# Redesigning a minibinder for a DUF1573 protein

The target is a DUF1573 domain-containing protein from Bacteroidota.

Target sequence: MAKKVIICFIMLNSAAVFGQLAEFGFSDRVHKFDTTTEGEVLSHRYPFINSGDAPLVIAKHKVACECTQVTYPNQPILPGDTASIYMTFDSKGKIGWQYRTIELFANTKKSPTEIEFRVKVVNQR

Starting binder: DLKKIIIKIYFLFKKKIKYLRKEIKYYQKNPNAMQNSGAILEYLIWKYQQYRKAFKLFKIFIKIYLLD

Here is the predicted structure of the unmutated complex.
Amino acid sequence: MAKKVIICFIMLNSAAVFGQLAEFGFSDRVHKFDTTTEGEVLSHRYPFINSGDAPLVIAKHKVACECTQVTYPNQPILPGDTASIYMTFDSKGKIGWQYRTIELFANTKKSPTEIEFRVKVVNQR
Amino acid sequence: DLKKIIIKIYFLFKKKIKYLRKEIKYYQKNPNAMQNSGAILEYLIWKYQQYRKAFKLFKIFIKIYLLD
Repeated sequence: MAKKVIICFIMLNSAAVFGQLAEFGFSDRVHKFDTTTEGEVLSHRYPFINSGDAPLVIAKHKVACECTQVTYPNQPILPGDTASIYMTFDSKGKIGWQYRTIELFANTKKSPTEIEFRVKVVNQR
Repeated sequence: DLKKIIIKIYFLFKKKIKYLRKEIKYYQKNPNAMQNSGAILEYLIWKYQQYRKAFKLFKIFIKIYLLD
């Protein structure tokens, strides 16, 4: 009886390491900016919690053009801790509807994780 | 067979720990290999320590199992 309980406990604890992953818990993965005039630089913060059971590391990101700049922590984010993805978007030369994705490559079950923004960019006289 | 499963898991631990040591060494030698190499290295060290702790616990299990 006691030997079976000890064996089960040891197996359960030793096996747990193989399942340890981080996870993004974003409050909102999609941001819509108000209609803006061409030439404005837009900024937004995507707050999130690490809802996983491992430290979260954002190894790199990808964007379609340098018009989108992205900043995030240089250190692992511990389970239960909060952090933010900061972005800017330069609307110069980007007239029309813009639907943009930021890919975040991390130690999460799904990688990359996608966050998005959209904005209608109009001319001014 | 339980014995076969235990042997498979034992070598899985050894393989993973060896792989993590190689990755840690790589990022120590190549601190600009990735946009966020410093954070990656910190995570790999943490992960290596987790696997080493788990493997130590698993070896205790093997010892108990083989004695009976």

All structures and effects described here come from a prediction model, not from measurement, and real binding may differ.

## Trial 1

Is the N36R/W46R/F58R variant worth pursuing?

Result: No, it is predicted to bind far worse.

In the starting binder, loop residue N36 hydrogen-bonds to the backbone of target I58, A59 and P73. On the binder's second helix, W46 rests against target A54 and P55, and F58 against target M11 and S14. With long, charged arginines in their places, the binder cannot be placed reliably. No single swap can be blamed, and the starting design stays.

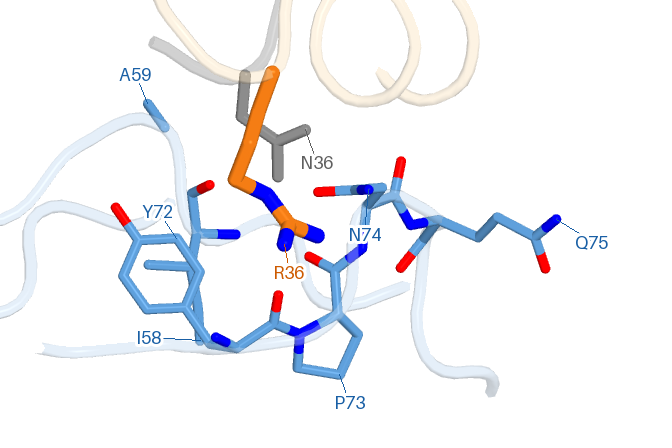
N36R overlaid on the earlier pose near target I58, A59 and P73, with the old side chain gray, the new one orange and target residues blue. These views use one predicted model apiece and draw its polar contacts as dashes; the text follows the consensus of the predictions, so the two can differ.

## Trial 2

Could E42Q be a favourable change for binding?

Result: It is predicted to be neutral and is not kept.

Glutamate and glutamine at this second-helix position both lean on target P76, suggesting that the contact needs no negative charge. Binder D68 also loses its salt bridge to target K3, at no apparent cost.

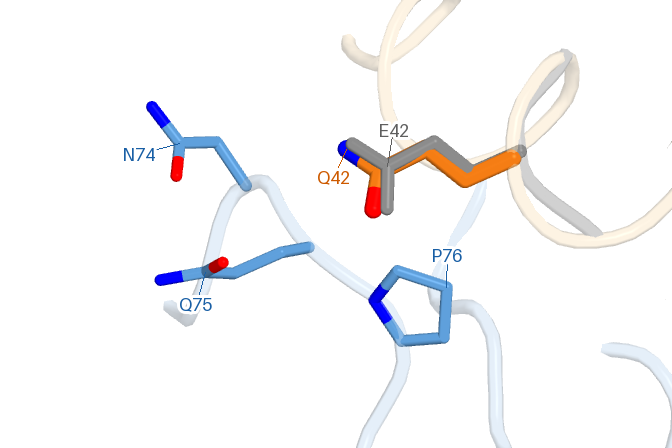
E42Q beside target N74, Q75 and P76.

## Trial 3

How does F13Y affect affinity?

Result: There is no discernible effect on predicted affinity, so F13 stays.

On the binder's first helix, either ring covers target S14, V17 and F18. Tyrosine adds hydrogen bonds to target N13 and S14, while other contacts come and go. Such bonds compete with bonds to water, which may explain the lack of gain.

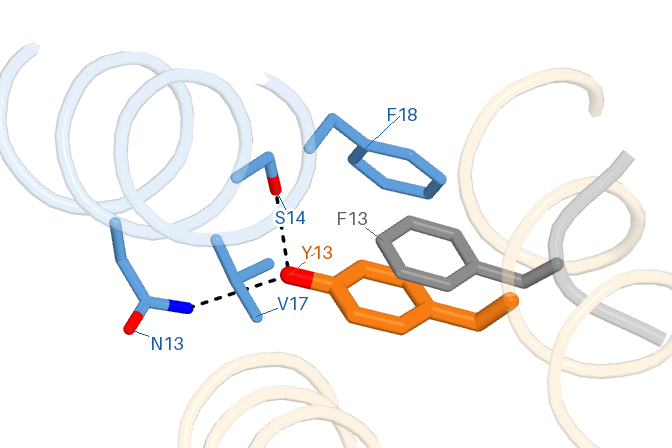
F13Y with target N13, S14, V17 and F18.

## Trial 4

Should Y51F be considered a downgrade from the best design so far?

Result: No, it is a predicted upgrade and is carried forward.

This second-helix ring meets target V17 and F18 with or without its hydroxyl. Both partners are hydrophobic, so the less polar phenylalanine plausibly suits them better. Elsewhere, binder K16 now reaches target F18 and binder A39 reaches target V57, while binder I64 leaves target K3.

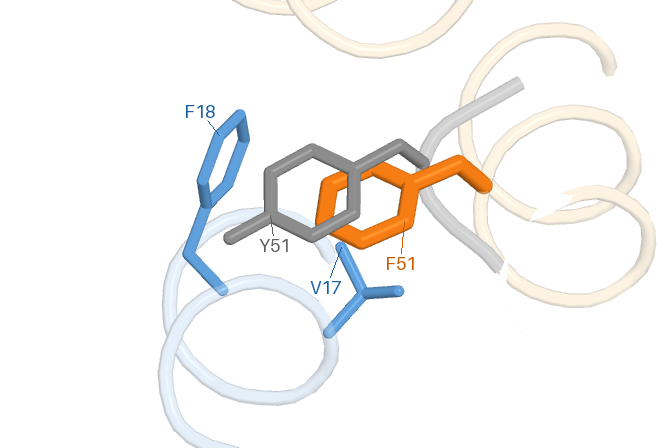
Y51F next to target V17 and F18.

## Trial 5

Is Y43N worth pursuing for binding?

Result: No, modelled binding is worse, and Y43 stays.

From the binder's second helix, tyrosine spans target P55, V57 and N107. The shorter asparagine reaches only V57, and binder A39 loses its own contact with that residue. This surface appears to favor a broad side chain.

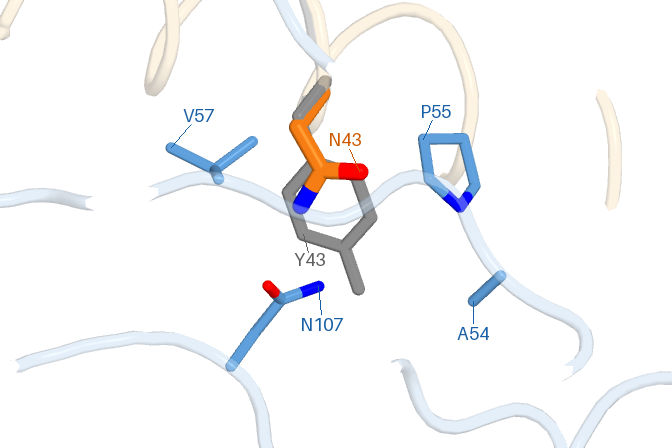
Y43N among target P55, V57 and N107.

## Trial 6

Would F13Y/E42K/F51Y be a favourable change?

Result: No, the prediction is unfavourable, and the set is dropped.

Binder Y13 hydrogen-bonds to the backbone of target S14 but leaves V17. Binder K42 keeps target P76 and adds a hydrogen bond to Q75, while binder Y51 still meets target V17 and F18. Undoing the helpful Y51F is a likely cause, though the other swaps may contribute.

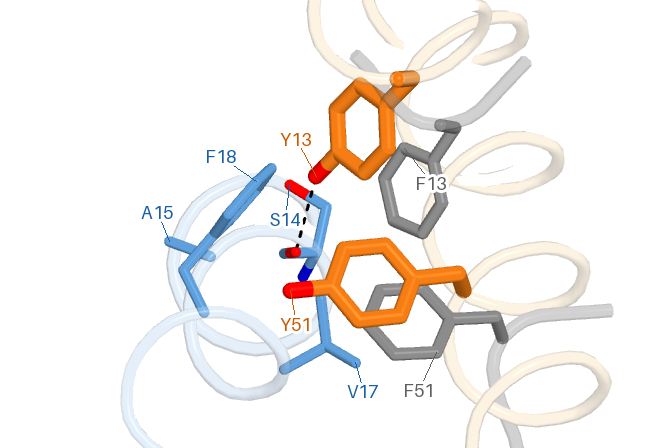
F13Y and F51Y around target S14, V17 and F18.

## Trial 7

What does Q35L/Y43K/F58I do to affinity?

Result: Predicted affinity falls sharply, and nothing is kept.

In the binder's loop, Q35 hydrogen-bonds to target H61 and Y72, which a leucine side chain cannot do. The other swaps remove rings that rest on target P55, V57 and N107 (position 43) and I10 (position 58). The variant has no dependable bound structure, and any of these losses could matter.

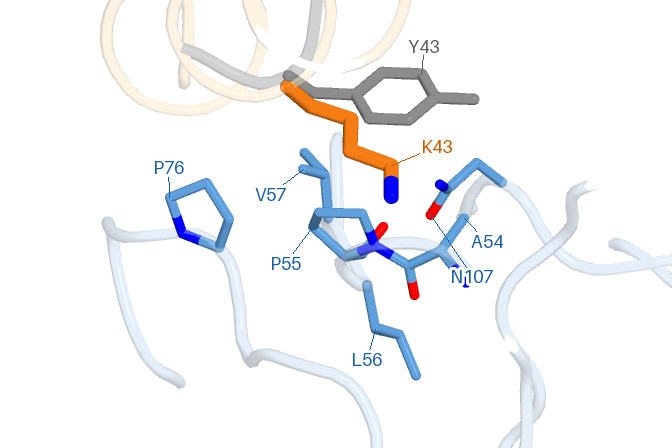
Y43K overlaid on the earlier pose near target P55, V57 and N107.

## Trial 8

Does F61H count as a downgrade?

Result: No, it is essentially a lateral move in the predictions, and F61 stays.

Late in the binder's second helix, phenylalanine touches target I6, F9 and I10. Histidine keeps F9 and I10, while binder I64 picks up target I6. The position seems to tolerate a smaller, more polar ring.

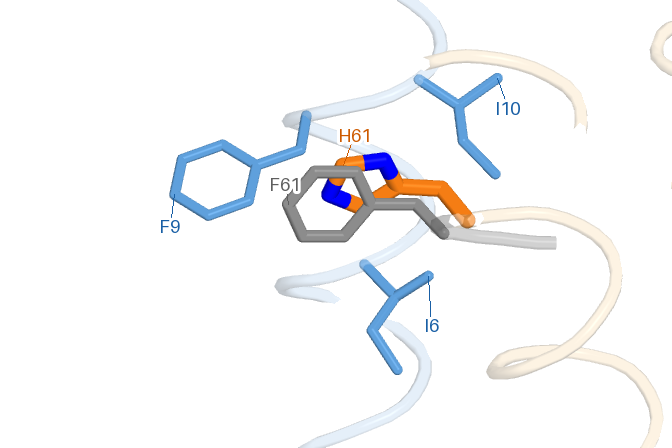
F61H facing target I6, F9 and I10.

## Trial 9

Is the F51E variant worth taking further?

Result: No, it is expected to bind far worse.

Glutamate keeps target V17 but loses F18. Binder F13 and K16 also lose contacts on that patch, although binder K47 gains a hydrogen bond to the backbone of target V17. Together with Y51F, this suggests that position 51 wants a nonpolar side chain, since burying a charge is costly.

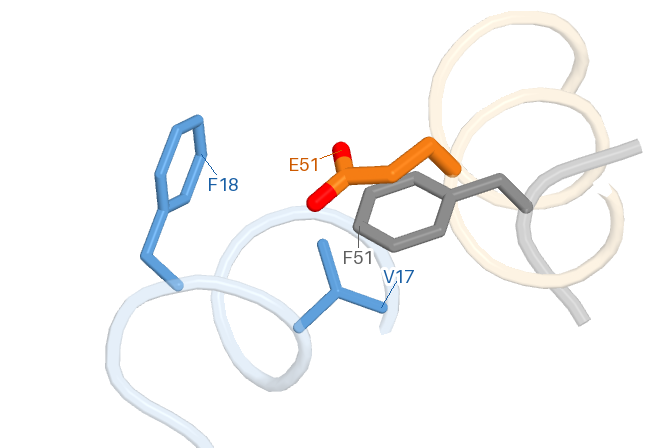
F51E next to target V17 and F18.

## Trial 10

Is E42F/Q50S/D68Y favourable for binding?

Result: No, it is predicted to be strongly unfavourable and is discarded.

Beforehand, binder E42 lies against target P76, binder Q50 grazes target V17 and Q20, and the binder's terminal D68 hardly reaches target K3. Afterwards, no trustworthy pose emerges. Two acids become aromatics, but these light contacts do not explain so large a drop.

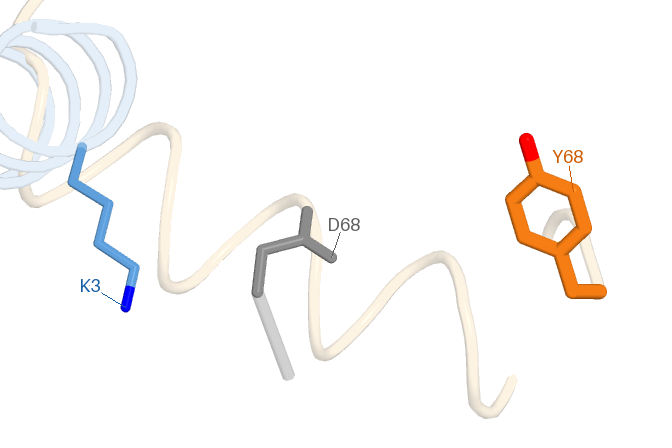
D68Y overlaid on the earlier pose near target K3.

## Trial 11

How does affinity respond to I6M/I9V/Q50I?

Result: Computed affinity decreases, so the swaps are left behind.

Binder M6, on the first helix, settles against target M11, and binder I50 against target V17, both firmer contacts than before. The shorter binder V9, however, loses its hold on target M11. That loss may outweigh the gains, but the trial does not isolate it.

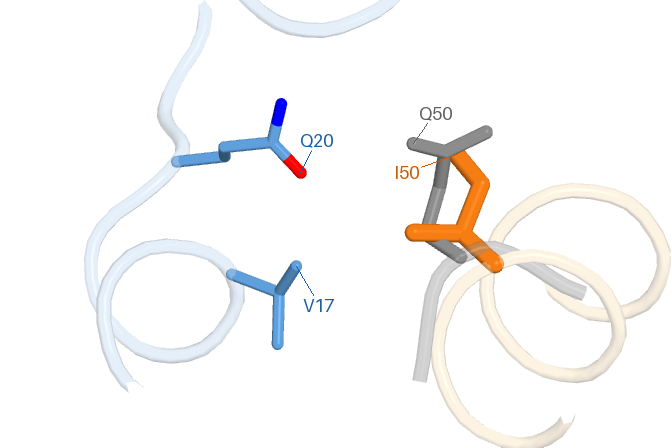
Q50I beside target V17 and Q20.

## Trial 12

Is I5A/A39V/F61Y a step down from the best design so far?

Result: Yes, it is a predicted downgrade and is not adopted.

Binder position 5 gives up a faint contact with target M11. Binder V39 adds target N74 to the V57, Q75 and P76 that alanine touches, and binder Y61 loses target I6. Binder Y43 also comes off target P55, perhaps because valine crowds the start of the second helix.

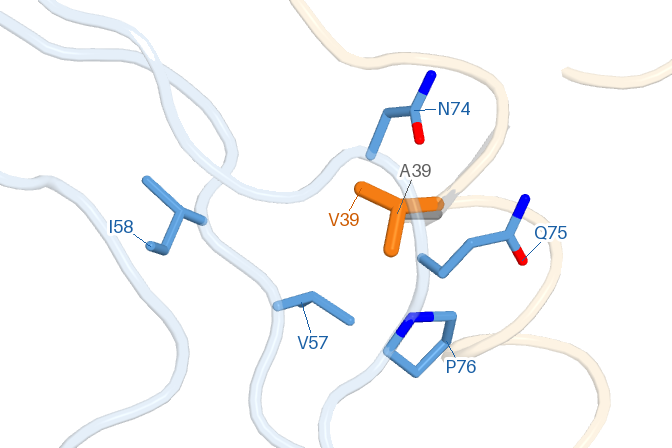
A39V among target V57, N74, Q75 and P76.

## Trial 13

Is W46K worth pursuing?

Result: No, predicted binding is far worse.

Binder W46 lays its wide, flat ring against target A54 and P55. Flexible, charged lysine offers no such surface, and this swap alone leaves the binder's placement uncertain. The tryptophan therefore looks like an anchor.

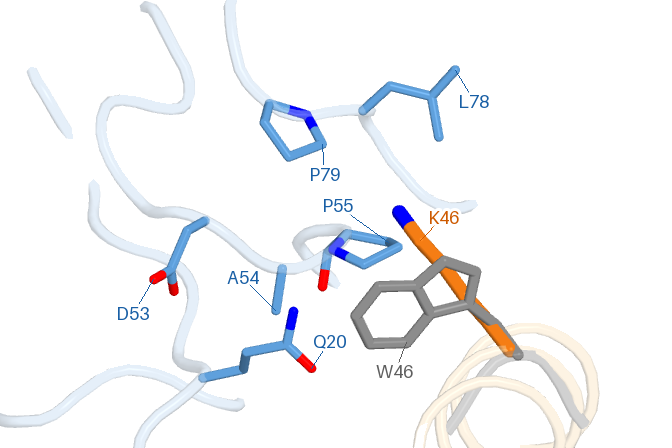
W46K overlaid on the earlier pose near target Q20, A54 and P55.

## Trial 14

Could F58Y/F61W/I64F be favourable for binding?

Result: It is modelled as neither favourable nor harmful, and is not kept.

Binder position 58 shifts from target I10 to S14. Binder W61 contacts target I7, I10 and M11 and hydrogen-bonds to the I7 backbone, while binder F64 finds no lasting partner. This end of the second helix seems to accept bigger rings without profiting from them.

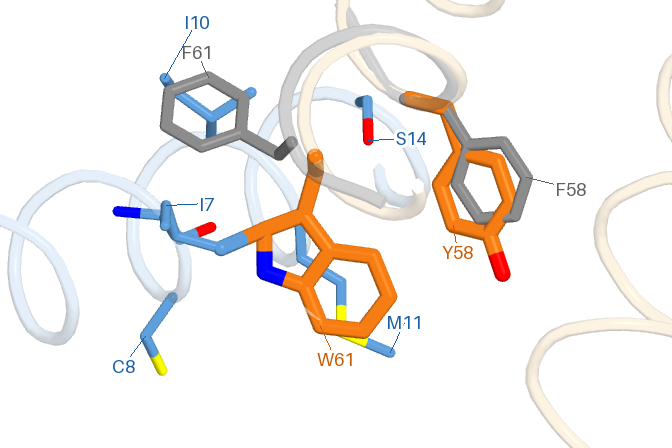
F61W and F58Y near target I7, I10, M11 and S14, with the old binder overlaid on the new pose.

## Trial 15

What is the effect of L2I/F13Y/F61L on affinity?

Result: Predicted affinity increases, and all three swaps join Y51F in the best design so far.

Binder I2 keeps target I7, binder Y13 adds hydrogen bonds to target N13 and S14, and binder L61 holds target F9 and I10 but releases I6. Binder W46, L57 and I64 gain contacts with target Q20, N13 and I6, respectively. F13Y alone is neutral in trial 3, so the gain cannot simply be assigned to its hydrogen bonds.

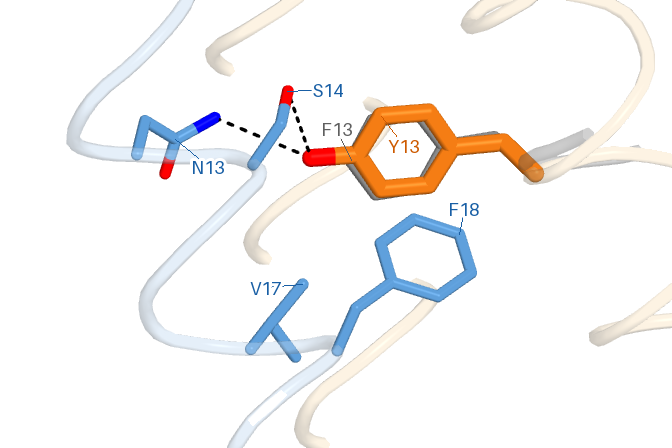
F13Y facing target N13, S14, V17 and F18.

## Trial 16

Should Q50L/A54S/L57M be considered a downgrade?

Result: Yes, a large predicted downgrade, and it is set aside.

Midway along the second helix, binder A54 sits against target V17 and hydrogen-bonds through its backbone to target N13. Binder L57 also touches N13, while binder Q50 only skims the target. Polar serine might fit poorly against valine, but without a credible pose for the variant, the cause is unresolved.

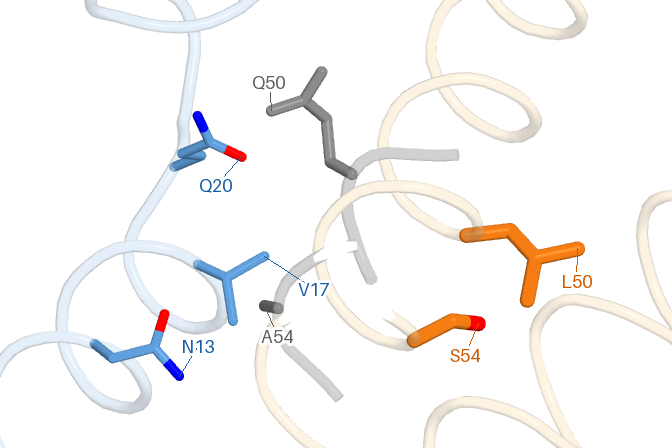
A54S and Q50L overlaid on the earlier pose near target N13, V17 and Q20.

## Trial 17

Is I9Q/N36D/D68E worth taking forward?

Result: No, it is computed to bind far worse.

Binder D36 keeps only target N74, losing asparagine's hydrogen bonds to the backbone of target I58, A59 and P73. Aspartate's side chain cannot donate hydrogen bonds to backbone carbonyls, making it a plausible culprit. It is not isolated, though: binder Q9 trades target M11 for S14, and binder E68 now meets target K3 and I6.

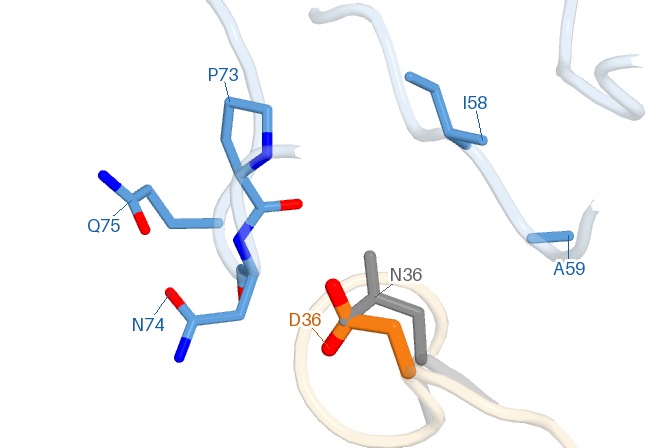
N36D among target I58, A59, P73 and N74.

## Trial 18

Would Y13L be a favourable change?

Result: No, it is predicted to be unfavourable, and Y13 stays.

Leucine retains target F18 but loses S14, V17 and the hydrogen bond to N13. Binder A54 and L57 also let go of target N13. Since phenylalanine and tyrosine fare alike in trial 3, the ring's reach probably matters more than its hydroxyl.

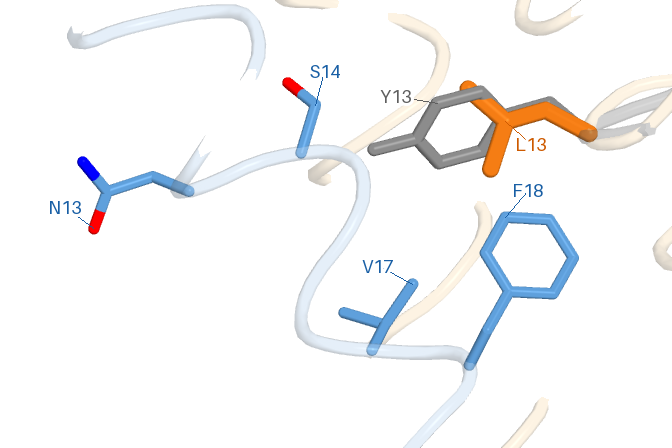
Y13L with target N13, S14, V17 and F18.

## Trial 19

How does I9L/I64L/D68N change affinity?

Result: Modelled affinity increases, and the swaps are kept.

Binder L9 holds target M11 and adds S14, perhaps because leucine branches farther from the backbone than isoleucine. Binder L64 loosens the contact with target I6, and binder N68 only brushes target A2, K3 and I6. Position 9 is the tempting explanation, but the credit belongs to the set.

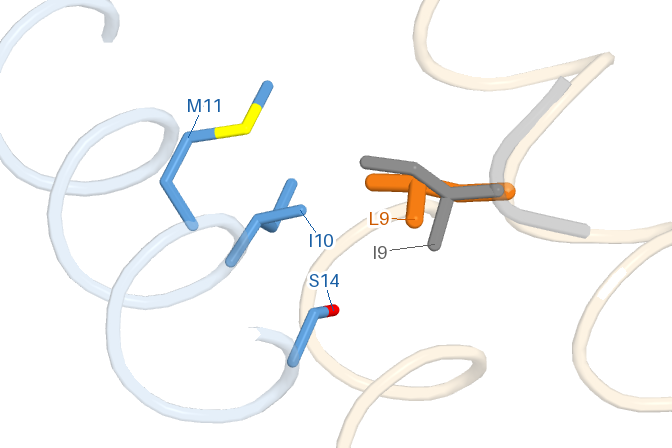
I9L beside target I10, M11 and S14.

## The overall best design

The design from trial 19 carries L2I/I9L/F13Y/Y51F/F61L/I64L/D68N. It is predicted to bind far better than the starting binder, with a confidently modelled interface.

Final sequence: DIKKIIIKLYFLYKKKIKYLRKEIKYYQKNPNAMQNSGAILEYLIWKYQQFRKAFKLFKILIKLYLLN

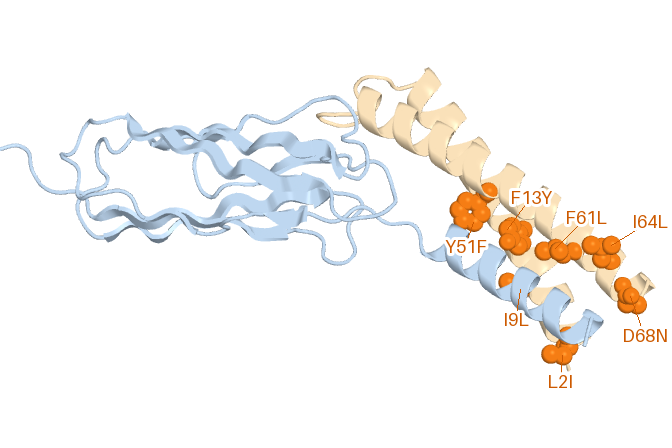
The final complex, with the target pale blue, the binder pale orange and side chains that differ from the start as orange spheres.

## What this target wants from a binder

Along the target's helix, the predictions favor aromatic rings against V17 and F18: phenylalanine at binder position 51, and tyrosine or phenylalanine at 13. Combined swaps also point to a hydrophobic residue at binder position 9 that reaches target M11, such as leucine. Binder position 61 appears more forgiving.

On the target's loops and strands, the predictions favor large rings at binder positions 43 and 46, with tyrosine and tryptophan covering the surface around target P55. The amides of binder Q35 and N36 supply hydrogen bonds and look worth preserving, as do the small alanines at 39 and 54, although that evidence comes only from combined swaps.

The changes to avoid are those that lower predicted binding on their own: trading the ring at binder position 46 or 51 for a charged side chain, or the ring at 13 or 43 for a smaller, nonaromatic one. Extra bulk or an extra hydrogen bond is no guarantee of a predicted gain.